The target is a glycosyl hydrolase family 65 protein from Streptomycetaceae, possibly a single domain of it.

Target sequence: MAGAVDLLQRCYTGLEVRGDALWLDPHLPSALGRLELDLRYRGHWGLVIAVDRRTVTVSLSEDRQEPIRIRLRGTEATIRPGETRHFHL

Starting nanobody, numbered sequentially along the chain: QVQLQESGGGLVQPGGSLRLSCAASGTIGKIIDIGWYRQAPGKERELVASIINDRIKIYAESVEGRFTISRDNVKNTLYLQMNSLKPEDTAMYYCRDNTRGSWGQGTQVTVSS

Modelled complex:
């Protein structure tokens, strides 16, 4: 299920895959307090991104085989399988 | 064509919890966008939370951190777990199939001392 769902997640999270990293630049509409997204990255599910007005939380399933790299508005981090990382906006 | 029935409302004290259910029946294809709305007396219905394509969850600012939406596709049932309830949460709560525009009948939640 791609079309409208992909547009929604890209618009609210700023999600882009660039090179070897996942880039995020979230912008929630004023009426929304939180968006949670379970998405497929590099052929695997288990990447959960949650956005509220002050934080972005990235969780990676322990079933994943490799860490992922995140780039959030100039901040870089590597997220390991089973890890939950919080980024302050 | 789709029938939605809410349940689980009631009277609860501030700080308490309730779990609402919405059972879907009738002639059903998959419901892609389904959610909870509420309407307090004298106010317009407002979104509380929605699930879109089982992968996106959206919450209104007023309930963020306190309410959790979930769905059981085997039972064809949508849930709303409401924690840390406040008097401001008092309202009639409705389930809605956002794809088709179908509403349930509503279940009353009252948060009062």
């Amino acid at each position: 299920m791609a079309g409208a769902v992909d547009l929604l997640q890209r618009c609210y999270t700023g999600l882009e895959v660039r090179g070897d990293a996942l880039w995020l630049d979230p912008h929630l509409p004023s009426a929304l307090g939180r968006l949670e997204l379970d998405l497929r990255y590099r052929g695997h599910w288990g990447l959960v991104i949650a956005v509220d007005r002050r934080t972005v939380t990235v969780s990676l399933s322990e079933d994943r085989q490799e860490p992922i790299r995140i780039r959030l508005r100039g901040t870089e981090a590597t997220i390991r399988p089973g890890e939950t990382r919080h980024f302050h906006l | 064509q789709v029938q939605l029935q809410e349940s689980g409302g009631g009277l609860v004290q501030p700080g308490g919890s309730l779990r609402l259910s919405c059972a879907a029946s009738g002639t059903i294809g998959k419901i892609i966008d389904i959610g909870w709305y509420r309407q307090a007396p004298g106010k317009e219905r407002e979104l509380v939370a929605s699930i879109i394509n089982d992968r996106i969850k959206i919450y209104a600012e007023s309930v963020e951190g306190r309410f959790t939406i979930s769905r059981d596709n085997v039972k064809n049932t949508l849930y709303l777990q409401m924690n840390s309830l406040k008097p401001e949460d008092t309202a009639m709560y409705y389930c809605r199939d956002n794809t088709r525009g179908s509403w349930g009948q509503g279940t009353q939640v009252t948060v009062s001392s």

Nothing was measured in the lab, and all structures and effects described here come from computational prediction.

## Step 1: N53S/I56K/K57P

N53S/I56K/K57P, in the binder's CDR2, is computed to be strongly unfavorable, leaving no reliable bound arrangement. Originally, N53 touches target V5, I56 rests on target L8, L35 and L37, and K57 forms a backbone hydrogen bond with target E36. Lysine brings charge to a hydrophobic patch and proline lacks a backbone NH, so either could disrupt the interface. The starting design remains the current lead.

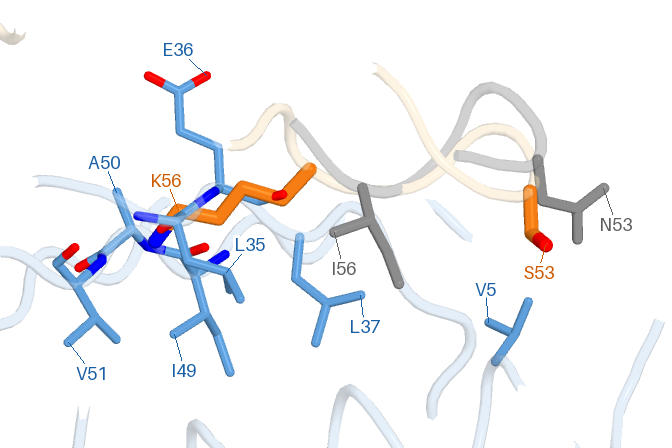
I56K and N53S laid onto the earlier design's pose near target V5, L35, E36 and L37, with old side chains gray, new ones orange and target residues blue. Each close-up shows one of several predicted models, with close polar atoms joined by dashes; the discussion ignores those that don't recur across predictions.

## Step 2: I58L

With I58L, predicted binding is improved. Isoleucine at this CDR2 position contacts only target L32, whereas leucine also reaches L35. Branching farther from the backbone probably fits this hydrophobic surface better. The variant becomes the current lead.

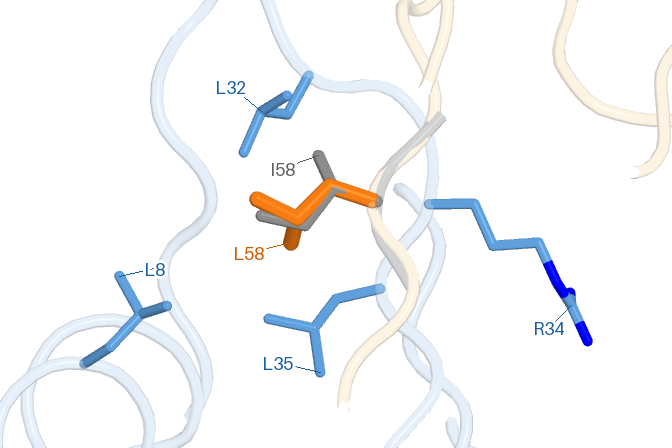
I58L with target L8, L32, R34 and L35.

## Step 3: N53W

N53W comes out behind in the prediction and is dropped. Tryptophan, like asparagine, contacts only target V5, so its bulk finds no new partner. Binder Y59 gains contact with target E36, while binder E61 loses its backbone hydrogen bond to target A31. These shifts do not clearly explain the result.

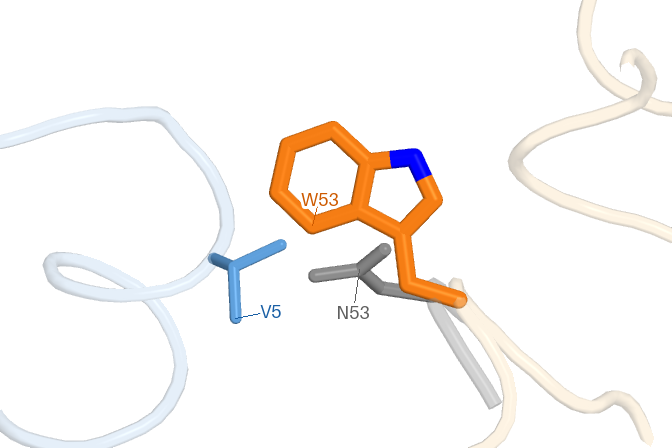
N53W beside target V5.

## Step 4: R55G/L58V/Y59D

The predicted effect of R55G/L58V/Y59D is negative. Glycine keeps the backbone bond to target D38 but gives up arginine's hydrogen bond to Q9 and its contact with W45. Binder V58 and D59 retain their predecessors' partners, while binder N53, I56 and E64 lose contact with target V5, L35 and G33, respectively. Smaller side chains may loosen the interface, and the set is discarded.

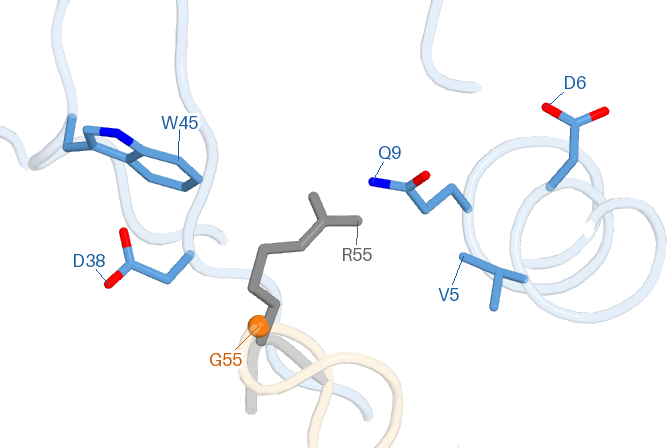
R55G with target Q9, D38 and W45.

## Step 5: K57Y/L58F

K57Y/L58F is predicted to be very harmful and is not kept. In the current lead, K57 bonds to the backbone of target E36, and L58 lies against target L32 and L35. The variant has no dependable pose, so crowding by the two aromatic rings is only a possible explanation.

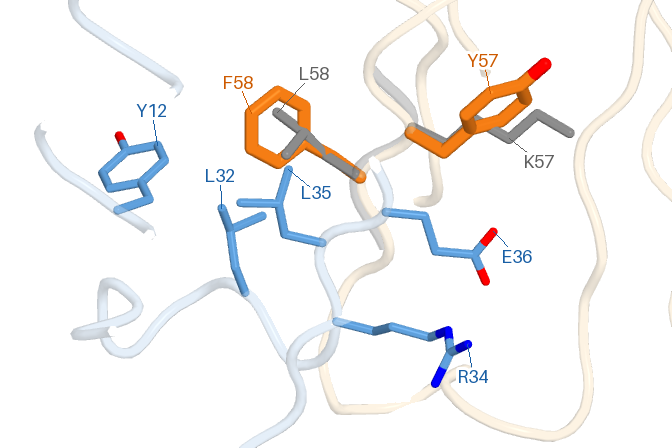
L58F and K57Y with target L32, R34, L35 and E36.

## Step 6: K57Y/Y59R

Predicted binding is reduced by K57Y/Y59R, so the current lead stands. Both positions keep their backbone bonds, but binder R59 replaces tyrosine's packing against target R34 with a nearby like charge, which probably repels. Y57 also removes a positive charge beside target E36. Since it still permits a pose here, L58F may have contributed to the disruption in step 5.

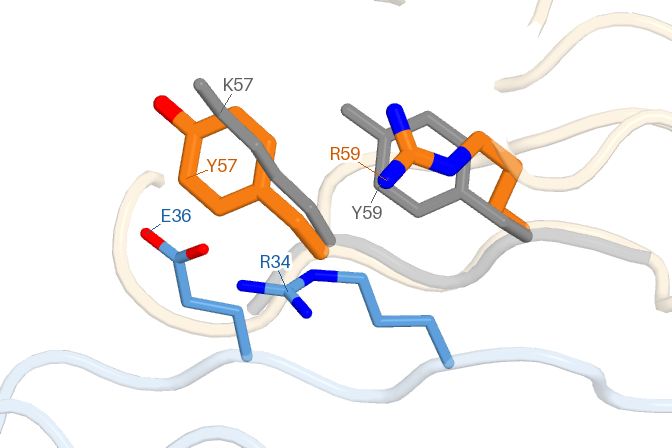
Y59R and K57Y with target R34 and E36.

## Step 7: I56L/K57R

I56L/K57R is computed to be favorable. Binder L56 contacts target L8 as well as L35 and L37, the two that I56 touches in the current lead. R57 keeps the backbone bond to target E36, lies against that residue and adds salt bridges to E36 and D38. Its broad guanidinium group seems suited to spanning both carboxylates. Either mutation could supply the gain, and both are carried forward.

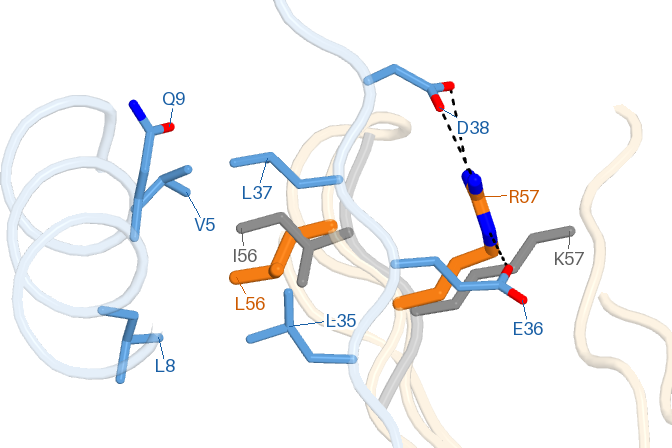
I56L and K57R with target L8, L35, E36, L37 and D38.

## Step 8: I52L/R55K

I52L/R55K leaves predicted binding essentially unchanged and is not adopted. Leucine takes over isoleucine's contact with target V5. Lysine preserves the backbone bond to target D38 but loses W45, and binder I32 in CDR1 loses target M1. Both lost contacts appear dispensable here.

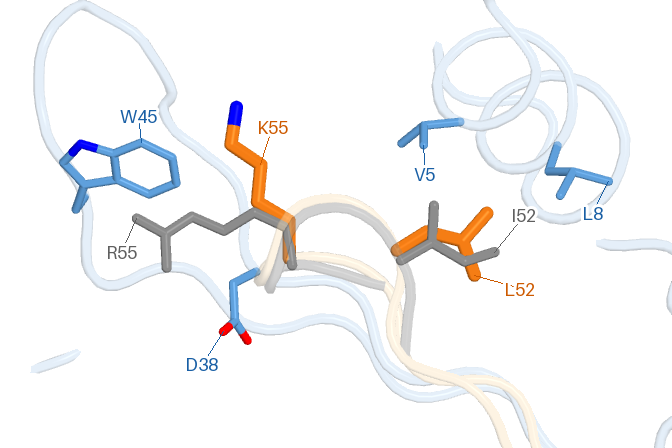
R55K and I52L with target V5, L8, D38 and W45.

## Step 9: D54Y/R57G/Y59F

D54Y/R57G/Y59F comes out behind the current lead in the prediction and is set aside. Binder position 54 loses a marginal contact with target D38, and F59 reproduces tyrosine's contacts. G57 retains its backbone bond but forfeits the packing on target E36 and the salt bridges to E36 and D38, the likeliest source of the decline.

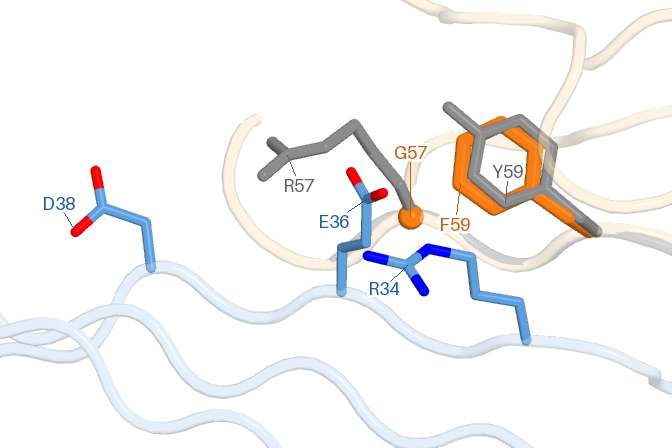
Y59F and R57G with target R34, E36 and D38.

## Step 10: I28D/D54S

I28D/D54S is predicted to be harmless but brings no gain and is not retained. Binder position 28, in CDR1, has no lasting target contact in either form, and S54 grazes target D38 as aspartate does. The contact between binder I32 and target M1 and the backbone bond between binder E61 and target A31 disappear without evident cost.

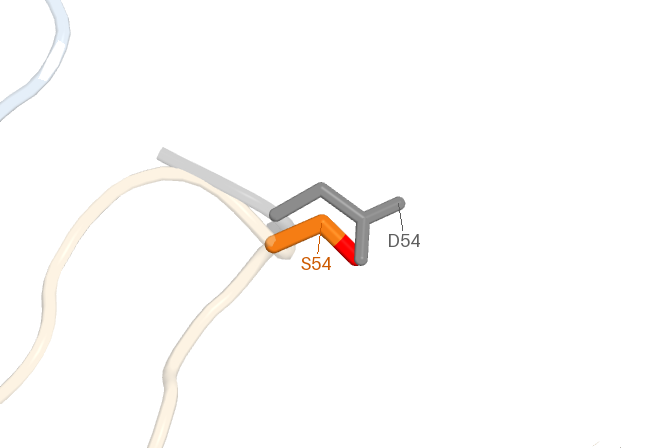
D54S, with no target residue close enough to be drawn.

## Step 11: D54Y

For D54Y alone, the predicted effect is neutral, and the current lead stays. Tyrosine, like aspartate, only brushes target D38, suggesting a tolerant position at the interface's edge. This points to the other mutations, probably R57G, as the cause of the decline in step 9.

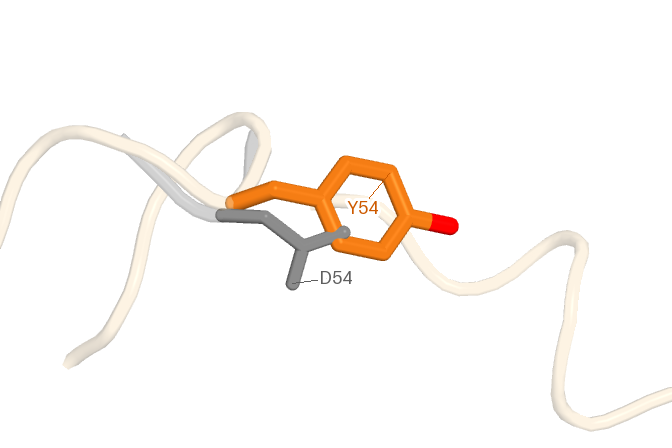
D54Y, with no target residue near enough to show.

## Step 12: D54N/L56D/Y59N

Predicted binding is sharply reduced with D54N/L56D/Y59N, which is discarded. Binder D56 hydrogen-bonds to the backbone of target D38 and still touches L37, but loses L8 and L35. N59 keeps its backbone bonds without tyrosine's packing on target R34 and E36, and N54 has no persistent contact. Binder R55 and R57 also lose their backbone bond and salt bridge, respectively, to target D38. A carboxylate on the leucine patch is a plausible main cause, though it is not tested alone.

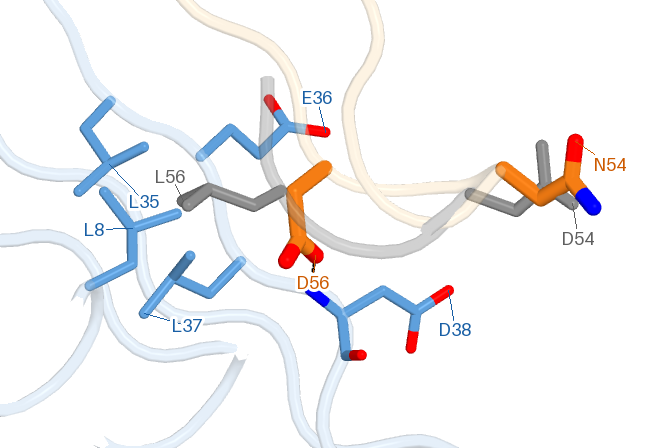
L56D and D54N with target L8, L35, L37 and D38.

## Step 13: I32E/R57K/L58I

I32E/R57K/L58I is computed to be unfavorable and goes no further. Binder E32 loses target M1, and K57 retains only its backbone bond, without arginine's salt bridges. I58 touches only target L35, where leucine in the current lead also reaches Y12 and L32. Because the M1 contact is dispensable in other variants, the two reversions probably matter more.

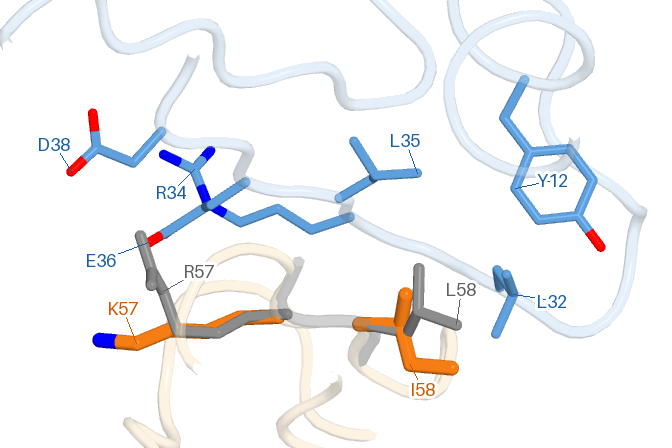
R57K and L58I with target Y12, L32, L35, E36 and D38.

## Step 14: R55K/L58R

The predicted effect is negative for R55K/L58R, and the current lead is kept. Binder K55 maintains the contacts with target D38 and W45. R58 touches target Y12 and L32 and adds a hydrogen bond to Y12, but loses L35. Binder L56 gains target Y12, while binder E61 loses its bond to target A31. R55K is tolerated in step 8, so placing a charge on the hydrophobic surface at position 58 is the likelier problem.

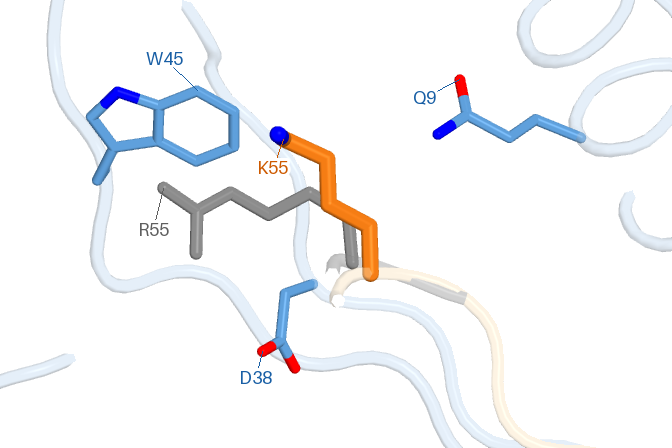
R55K with target Q9, D38 and W45.

## Step 15: I52L

With I52L alone, predicted binding is about unchanged, and the mutation is not carried forward. Both isomers rest against target V5, which apparently accepts either branching pattern.

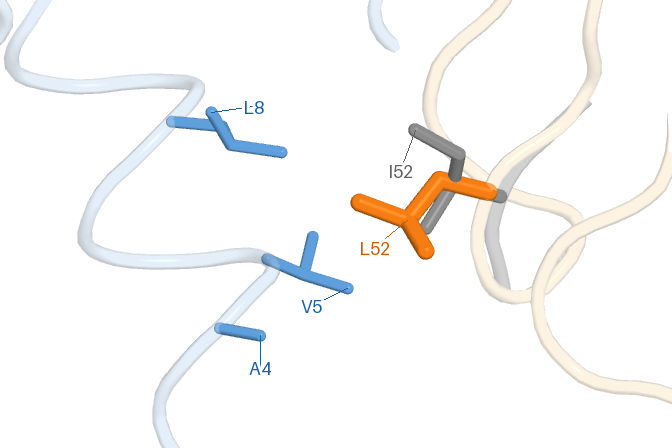
I52L with target A4, V5 and L8.

## Step 16: R55S/L58F/Y59I

R55S/L58F/Y59I comes out far behind in the prediction and is dropped. Binder S55 keeps its backbone bond and trades contact with target W45 for packing on D38. F58 retains all of leucine's partners, I59 loses target E36, and binder I32 loses target M1. These modest changes do not explain so large a decline, although L58F also appears in step 5.

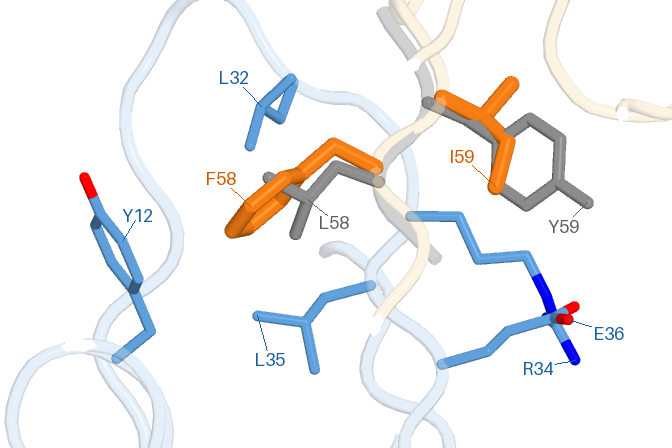
Y59I and L58F with target Y12, L32, R34, L35 and E36.

## Step 17: I52L/R55T/N98D

I52L/R55T/N98D is predicted to be helpful and becomes the current lead. Binder T55 keeps the backbone bond to target D38 and the contact with W45, and adds packing on D38. Its β-branched side chain may favor an extended backbone. L52 still touches target V5, binder I32 loses target M1, and position 98 in CDR3 has no stable target contact before or after. Since I52L alone is neutral, R55T is the likeliest contributor, but an indirect effect of N98D remains possible.

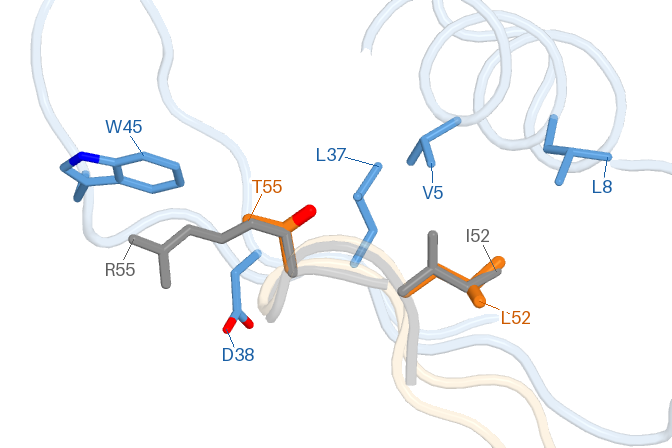
R55T and I52L with target V5, L8, L37, D38 and W45.

## What the predictions favor

The best design carries I52L/R55T/I56L/K57R/I58L/N98D. It comes out far ahead of the start in the prediction, with moderate confidence in its modelled interface.

Final sequence: QVQLQESGGGLVQPGGSLRLSCAASGTIGKIIDIGWYRQAPGKERELVASILNDTLRLYAESVEGRFTISRDNVKNTLYLQMNSLKPEDTAMYYCRDDTRGSWGQGTQVTVSS

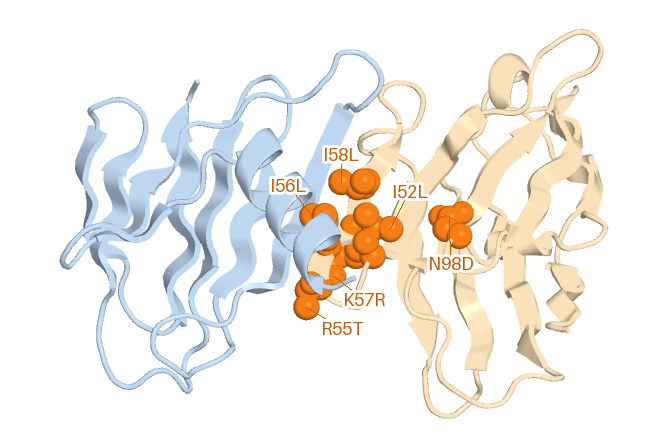
The final complex, with the target pale blue, the binder pale orange and side chains that differ from the start as orange spheres.

The predictions favor a CDR2 that runs along the target's strand, with binder positions 55, 57 and 59 forming backbone hydrogen bonds to target D38, E36 and G33/R34. Between them, leucines at 56 and 58 cover the hydrophobic surface of target L32, L35 and L37. Of these preferences, only leucine over isoleucine at 58 is shown by a single mutation.

Arginine is favored at binder position 57, opposite target E36 and D38. Tyrosine at 59 lies against target R34, threonine at 55 suits target D38 and W45, and either leucine or isoleucine at 52 covers target V5. Position 54 is tolerant. Framework E61 adds a salt bridge to target R53, and framework E64 touches target G33 and R34 but sits near the like charge of D52. Neither is varied.

The predictions argue against tryptophan at binder position 53. On evidence from combined mutations only, they also disfavor charge at 56 or 58, phenylalanine at 58, proline or glycine at 57, and small or positively charged residues at 59.